The target is a PABC domain-containing protein from Coregonus sp. 'balchen'.

Target sequence: MPQKTSQQEMNALFQVHMQQLAVCQTLYLLIHTTHPSLAPEITGMIVELENSELLPMLESPQTLPTKVEDASAVYEAHVAQAKTPAPIA

Starting binder: DEKEIVITADIDAEDEDDNYTIKVTIEFEIEDEDGDSYIIEFTQILIGIPISLLRRLVYRIAKKFIKEAKETNATVKVTVRFEPVPPQ

The two are predicted to dock like this:
Amino acid sequence: MPQKTSQQEMNALFQVHMQQLAVCQTLYLLIHTTHPSLAPEITGMIVELENSELLPMLESPQTLPTKVEDASAVYEAHVAQAKTPAPIA
Amino acid sequence: DEKEIVITADIDAEDEDDNYTIKVTIEFEIEDEDGDSYIIEFTQILIGIPISLLRRLVYRIAKKFIKEAKETNATVKVTVRFEPVPPQ
């Protein structure tokens, strides 16, 4: 039945996307240890990756610190471009 | 921007404090191209993550899901609820 197939596809897509919430919590706690002030932004950048990249990072602890540092550098570069001068102390 | 995404929270959704335990409920009301409708509901309890981050993630997830549903000529309305879990 066409509508049954479409519903099954929607459920599968839904479950893949909802996996990202559980991944996000794990990533945030890990990132908060090393980057407490930037953890929300760094986590947000990393969870934009597809699950094919996210799940292997959680399974390989050696990979995660590198991805966190890469994302931190990207975020800080964007902030530097948008930085407002602070002329007064 | 998306009129089809409604987020309700029993706590301040702009709160950046990460000391909350939050029950997130996401309800997708889907109407397919034939006019048949159904609901998919997801509930998760999350600990120690800022609501502002959760809100951004849920909003992005809902937008992507709506975009994918439009490709099949379906419409989706998303309701998100954030509820603090009371301490015991």

All structures and binding effects here are computed estimates that still await experimental testing.

## Step 1: Phe42 and Arg60

Problem: How does predicted affinity change when the starting binder, our first baseline, takes p.Phe42Leu and p.Arg60Pro?

Solution: Predicted affinity falls. Leu42 keeps the target's Phe14 and Met18 but trades Leu21 for Gln15. Pro60 loses arginine's hold on target Val47 and Glu48, and proline may also distort the binder's helix. Either swap could be responsible.

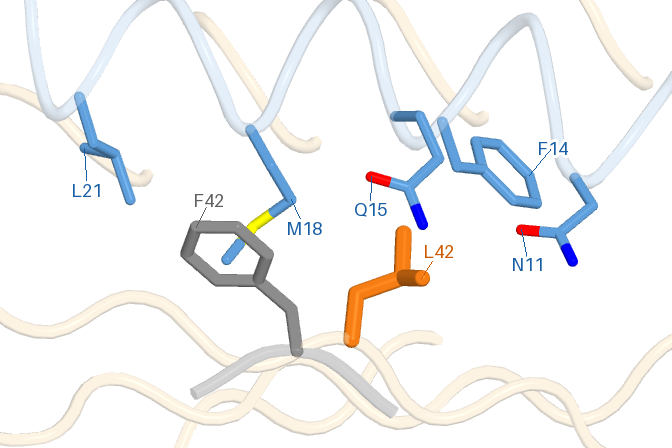
p.Phe42Leu by Phe14, Met18 and Leu21, with the old side chain gray, the new one orange and target residues blue. Only one of the repeated predictions is pictured each time, with dashes for its possible hydrogen bonds; only those that persist from model to model count as bonds in the text.

## Step 2: Arg60

Problem: Would ordering p.Arg60His give us a better binder?

Solution: No, an equivalent one is predicted. Histidine still packs against target Glu48 but drops the hydrogen bond to the Val47 backbone, which therefore seems dispensable.

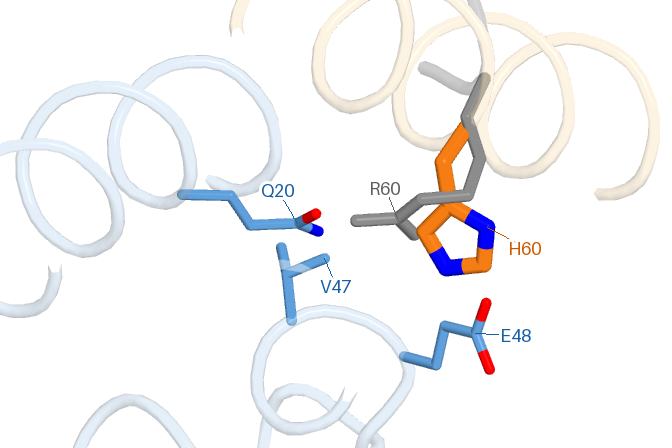
p.Arg60His near target Val47 and Glu48.

## Step 3: Ile40

Problem: Is p.Ile40Val harmful or helpful to the complex?

Solution: Neither; it is modelled as roughly neutral. On the binder's third strand, the shorter valine lets go of target Met10 but keeps Phe14, apparently the partner that matters more.

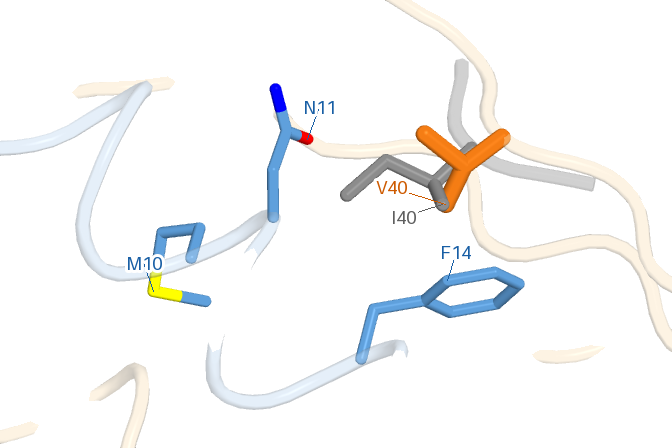
p.Ile40Val near target Met10 and Phe14.

## Step 4: Glu41 and Phe42

Problem: Might a variant with p.Glu41Leu and p.Phe42Tyr bind more poorly?

Solution: No; predicted binding is similar. Binder position 41 hardly meets the target in either form. Tyr42 covers target Phe14, Met18 and Leu21 as phenylalanine does, so this greasy patch seems to accept either ring.

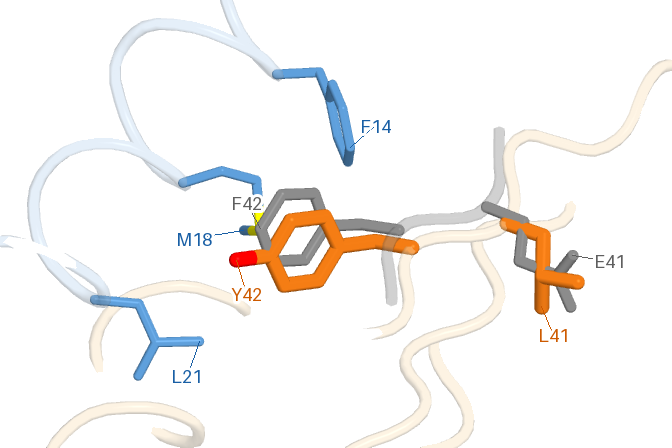
p.Phe42Tyr and p.Glu41Leu with target Phe14, Met18 and Leu21.

## Step 5: Ile40 and Leu53

Problem: Would you expect p.Ile40Val with p.Leu53Lys to help the binder engage?

Solution: No, the pair is predicted to hinder engagement. No reliable bound arrangement emerges, so new contacts cannot be read. Since Val40 alone is neutral, suspicion falls on Lys53, which puts a charge where leucine nestles among target Cys24, Tyr28, Pro40 and Thr43.

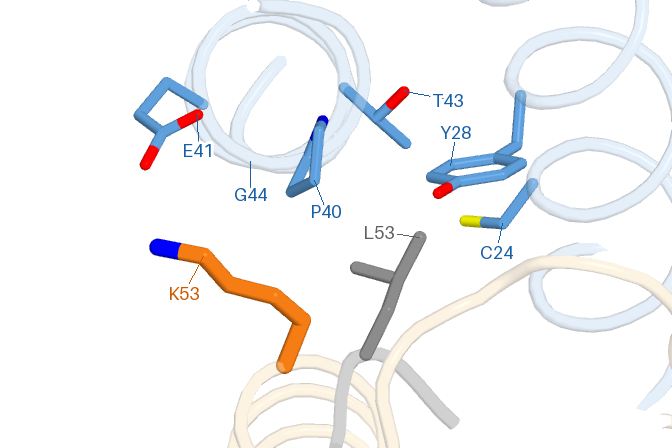
p.Leu53Lys with target Cys24, Tyr28, Pro40 and Thr43.

## Step 6: Arg60

Problem: What would you expect p.Arg60Ile to do to binding strength, if anything?

Solution: It is predicted to strengthen it. Isoleucine packs against target Val47 as well as Glu48, while binder Leu46 and Val58 pick up target Leu21. Nonpolar cover for Val47 seems worth more than arginine's hydrogen bond. Ile60 enters the baseline.

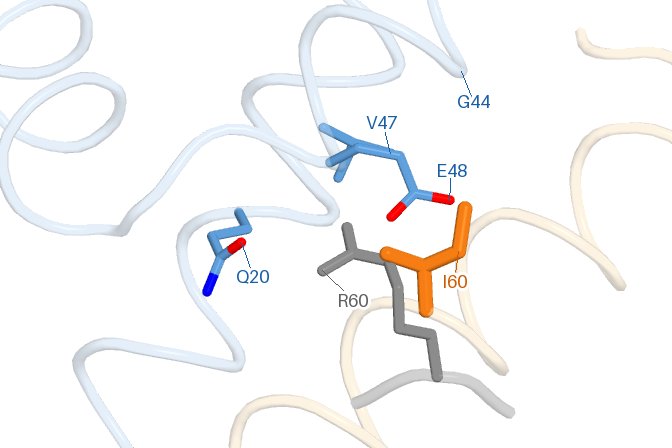
p.Arg60Ile near target Val47 and Glu48.

## Step 7: Ile49 and Leu54

Problem: How does predicted affinity respond to p.Ile49Met with p.Leu54Ala?

Solution: Predicted affinity rises. Met49 keeps isoleucine's target partners, Gln25 and Tyr28, and Ala54 gives up only a glancing touch on Leu21. Nearby, binder Gly48 gains a backbone hydrogen bond to Tyr28, so the strand may settle better. Neither swap can be credited alone, and both carry forward.

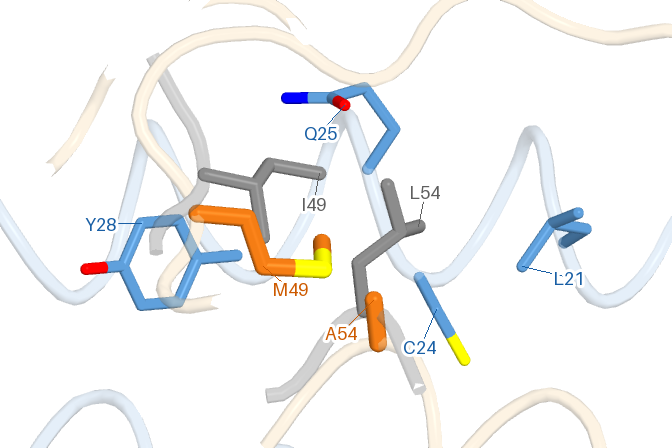
p.Ile49Met and p.Leu54Ala with target Leu21, Gln25 and Tyr28.

## Step 8: Leu53 and Lys64

Problem: Would ordering p.Leu53Met with p.Lys64Glu improve on the baseline?

Solution: No, a worse binder is predicted. Met53 preserves leucine's contacts, but Glu64 loses lysine's hydrogen bonds to target His17, Gln20 and the backbone of Val47 and Leu49. Glutamate cannot donate to backbone carbonyls, making it the likelier culprit, though it is not tested alone.

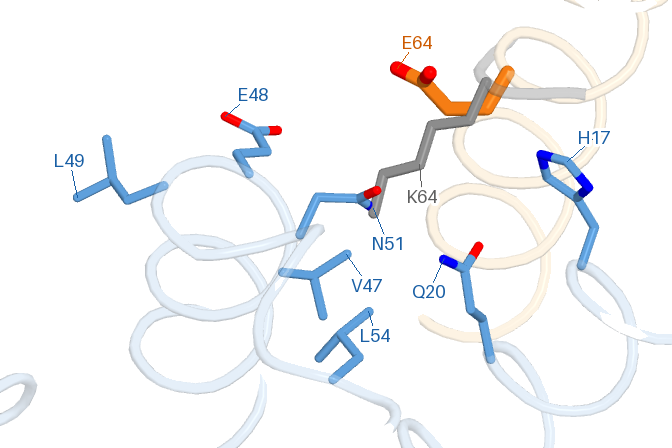
p.Lys64Glu with target His17, Gln20, Val47 and Leu49.

## Step 9: Ile61 and Thr72

Problem: Is p.Ile61Gln with p.Thr72Arg helpful or harmful?

Solution: Harmful, by prediction. In the binder's helix, Gln61 keeps target Gln20 and Leu21 but loses His17 and Val47, and forms no hydrogen bonds to the target. Arg72 gains a salt bridge to target Glu9, which may not repay the lost packing.

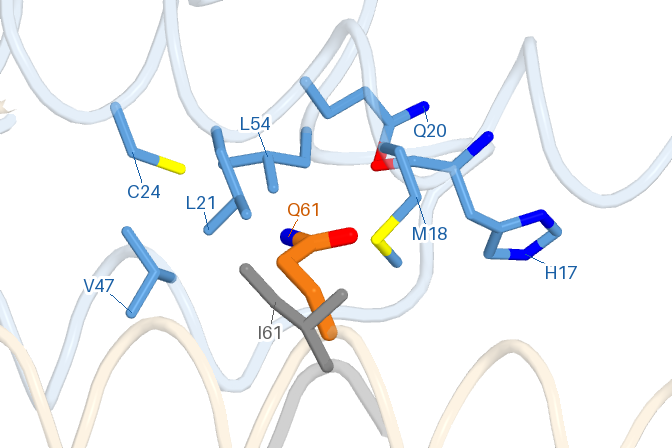
p.Ile61Gln with target His17, Gln20, Leu21 and Val47.

## Step 10: Leu57

Problem: Might the p.Leu57Ile variant be expected to bind more poorly?

Solution: No; computed binding is similar. Isoleucine loses target Thr43 but holds Cys24 and Val47, suggesting that either aliphatic shape serves this site.

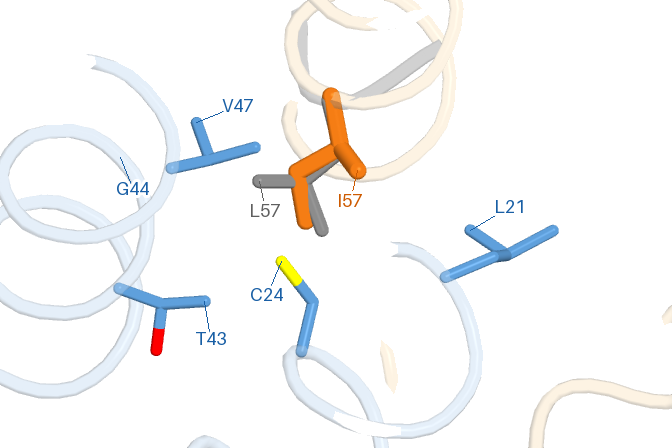
p.Leu57Ile near target Cys24, Thr43 and Val47.

## Step 11: Glu68

Problem: Should p.Glu68Tyr help the binder engage the target?

Solution: No, modelled engagement seems unaffected. Tyrosine retains target Leu13 and His17 and reaches Asn51, while binder Lys64 stops packing on target Gln20. The gain and loss may cancel.

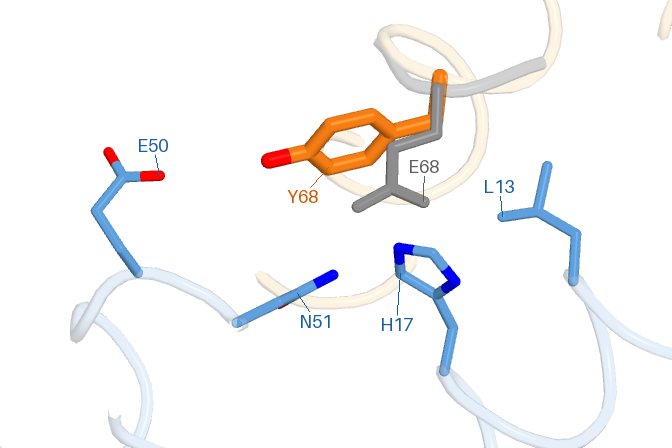
p.Glu68Tyr near target Leu13, His17 and Asn51.

## Step 12: Gln44 and Arg56

Problem: What, if anything, would p.Gln44Asn with p.Arg56Gln do to binding strength?

Solution: Probably nothing, the prediction says. Asn44 still rests on target Leu21, whereas Gln56 forfeits the salt bridge to Glu41 and only grazes Gly44. That bridge seems to contribute little, unless small gains elsewhere mask its loss.

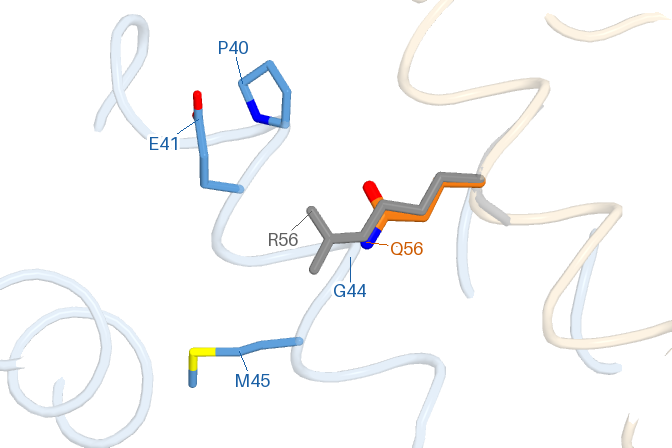
p.Arg56Gln near target Glu41 and Gly44.

## Step 13: Leu57

Problem: What change in predicted affinity follows p.Leu57Tyr?

Solution: Predicted affinity falls. Tyrosine hydrogen-bonds to the backbone of target Pro40 but leaves Val47, and binder Gly48 loses its bond to target Tyr28. The ring is probably too bulky for a site that accepts leucine and isoleucine.

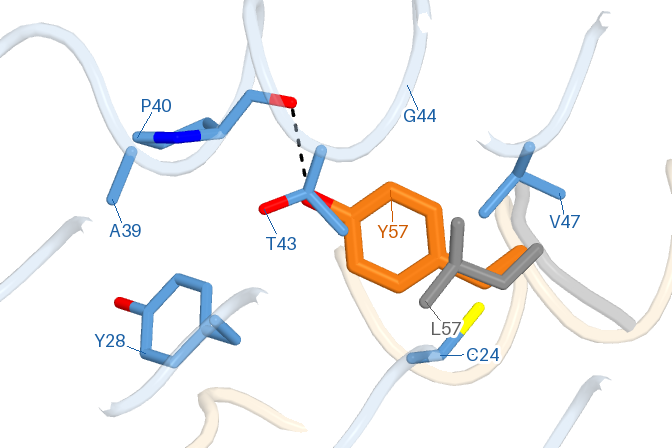
p.Leu57Tyr with target Cys24, Pro40, Thr43 and Val47.

## Step 14: Ile61 and Lys64

Problem: Would ordering p.Ile61Gln with p.Lys64Gly give us a better binder?

Solution: Yes, a better one is predicted. Gly64 surrenders lysine's bonds, but Gln61 now hydrogen-bonds to target His17, Gln20 and Asn51 while still packing on Leu21. It lacks those bonds in step 9, where Lys64 remains, so removing lysine may give the amide room to reach its polar partners. The pair joins the baseline.

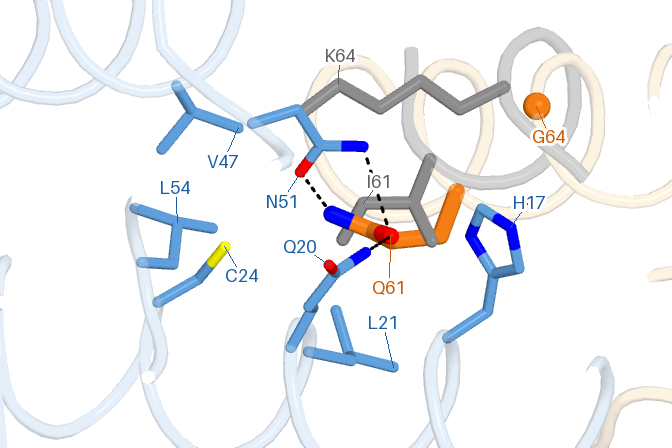
p.Ile61Gln and p.Lys64Gly with target His17, Gln20, Leu21 and Asn51.

## Step 15: Ile40

Problem: Does p.Ile40Leu harm or help the complex?

Solution: It is predicted to help. Leucine packs on target Phe14 just as isoleucine does, so its own contacts do not explain the gain. Binder Asp34 and Gln44 add hydrogen bonds to target Ser6 and the Ala22 backbone, perhaps through a small shift of the sheet. Leu40 is kept.

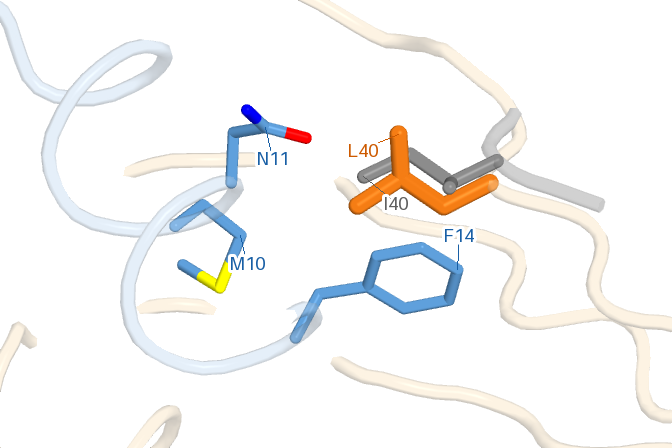
p.Ile40Leu near target Met10 and Phe14.

## Step 16: Thr72

Problem: Might p.Thr72Arg by itself make binding poorer?

Solution: No; similar binding is expected. Arginine trades target Glu9 for Met10 and Leu13, while binder Phe65 and Ala69 lose Met10, apparently an even exchange. This hints that Gln61 causes the drop in step 9, although the baseline differs.

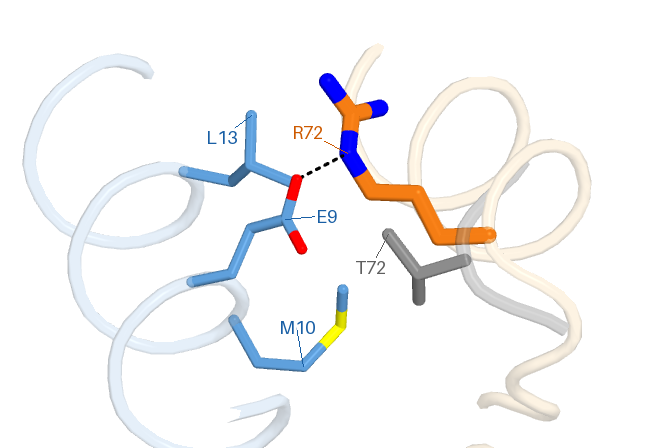
p.Thr72Arg near target Glu9, Met10 and Leu13.

## Step 17: Ile26

Problem: Would you expect p.Ile26Thr to aid engagement?

Solution: No, it is predicted to hinder it. Threonine on the second strand still touches target Met18, but binder Gln61 loses hydrogen bonds to target His17 and Gln20. A smaller, polar side chain may support this hydrophobic region less well.

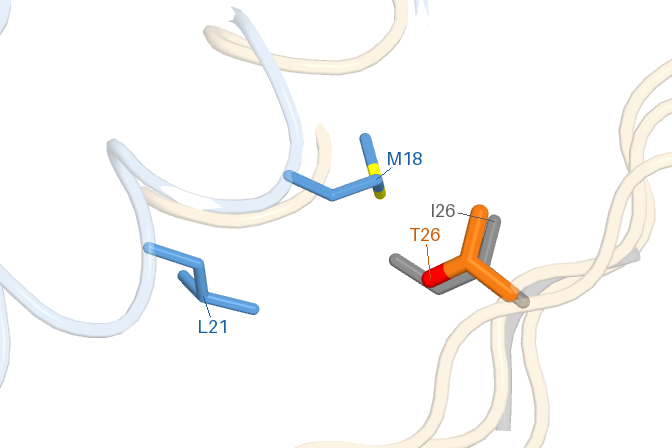
p.Ile26Thr near target Met18 and Leu21.

## Step 18: Gln44 and Leu57

Problem: What would p.Gln44His with p.Leu57Ile do to binding strength?

Solution: Probably weaken it, by prediction. His44 loses target Leu21 and the hydrogen bond to the Ala22 backbone, while Ile57 adds Leu21. Binder Gln61 also stops bonding to target His17. Ile57 is neutral on an earlier baseline, so histidine is the stronger suspect.

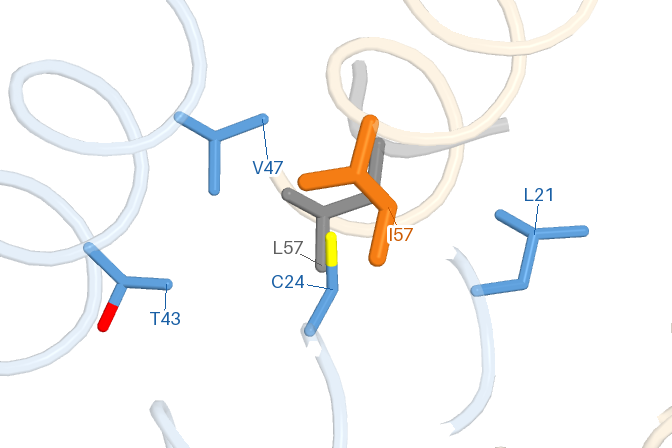
p.Leu57Ile with target Leu21, Cys24 and Val47.

## Step 19: Gln61

Problem: How does p.Gln61Ala change predicted affinity?

Solution: Predicted affinity falls. Alanine merely brushes target His17 and Met18, losing the bonds to His17, Gln20 and Asn51 and the packing on Leu21. This supports glutamine as an anchor once position 64 is glycine.

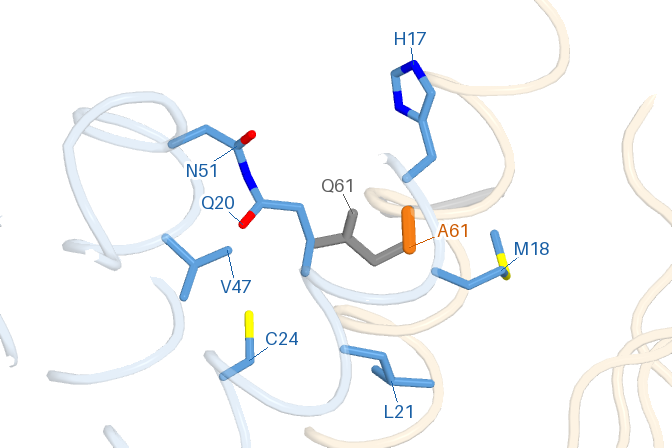
p.Gln61Ala with target His17, Gln20, Leu21 and Asn51.

## What the target wants

The best design is the baseline from step 15, predicted to bind far better than the start, with a confidently modelled interface. It carries p.Ile40Leu, p.Ile49Met, p.Leu54Ala, p.Arg60Ile, p.Ile61Gln and p.Lys64Gly.

Final binder: DEKEIVITADIDAEDEDDNYTIKVTIEFEIEDEDGDSYILEFTQILIGMPISLARRLVYIQAKGFIKEAKETNATVKVTVRFEPVPPQ

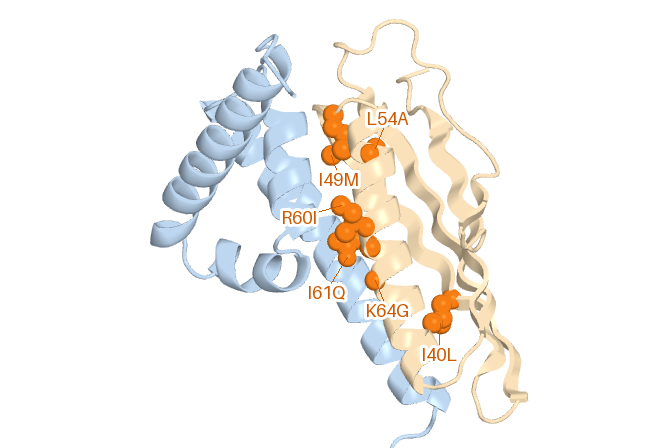
The final complex, target pale blue and binder pale orange, with side chains changed from the start as orange spheres.

The predictions favor hydrophobic cover for the target's Met10, Phe14, Met18 and Leu21, supplied by binder Ile26, Phe28, Leu40, an aromatic ring at 42 and Phe65. They also favor aliphatic side chains at binder positions 53, 57 and 60, facing target Cys24, Tyr28, Pro40, Thr43 and Val47, with Met49 on Tyr28 and Ala54 as its companion swap.

Among polar contacts, they favor binder Gln61 bonding to target His17, Gln20 and Asn51, seen only alongside Gly64. Binder Gln44 bonds to the target's Ala22 backbone, and the backbone at 47 and 48 to target Gln25 and Tyr28. Binder positions 56, 68 and 72 appear tolerant.

The predictions disfavor threonine at binder position 26, tyrosine at 57 and alanine at 61. Less certainly, since these come only in paired swaps, they warn against leucine at 42, histidine at 44, lysine at 53, proline at 60, glutamate at 64, and Gln61 while Lys64 remains.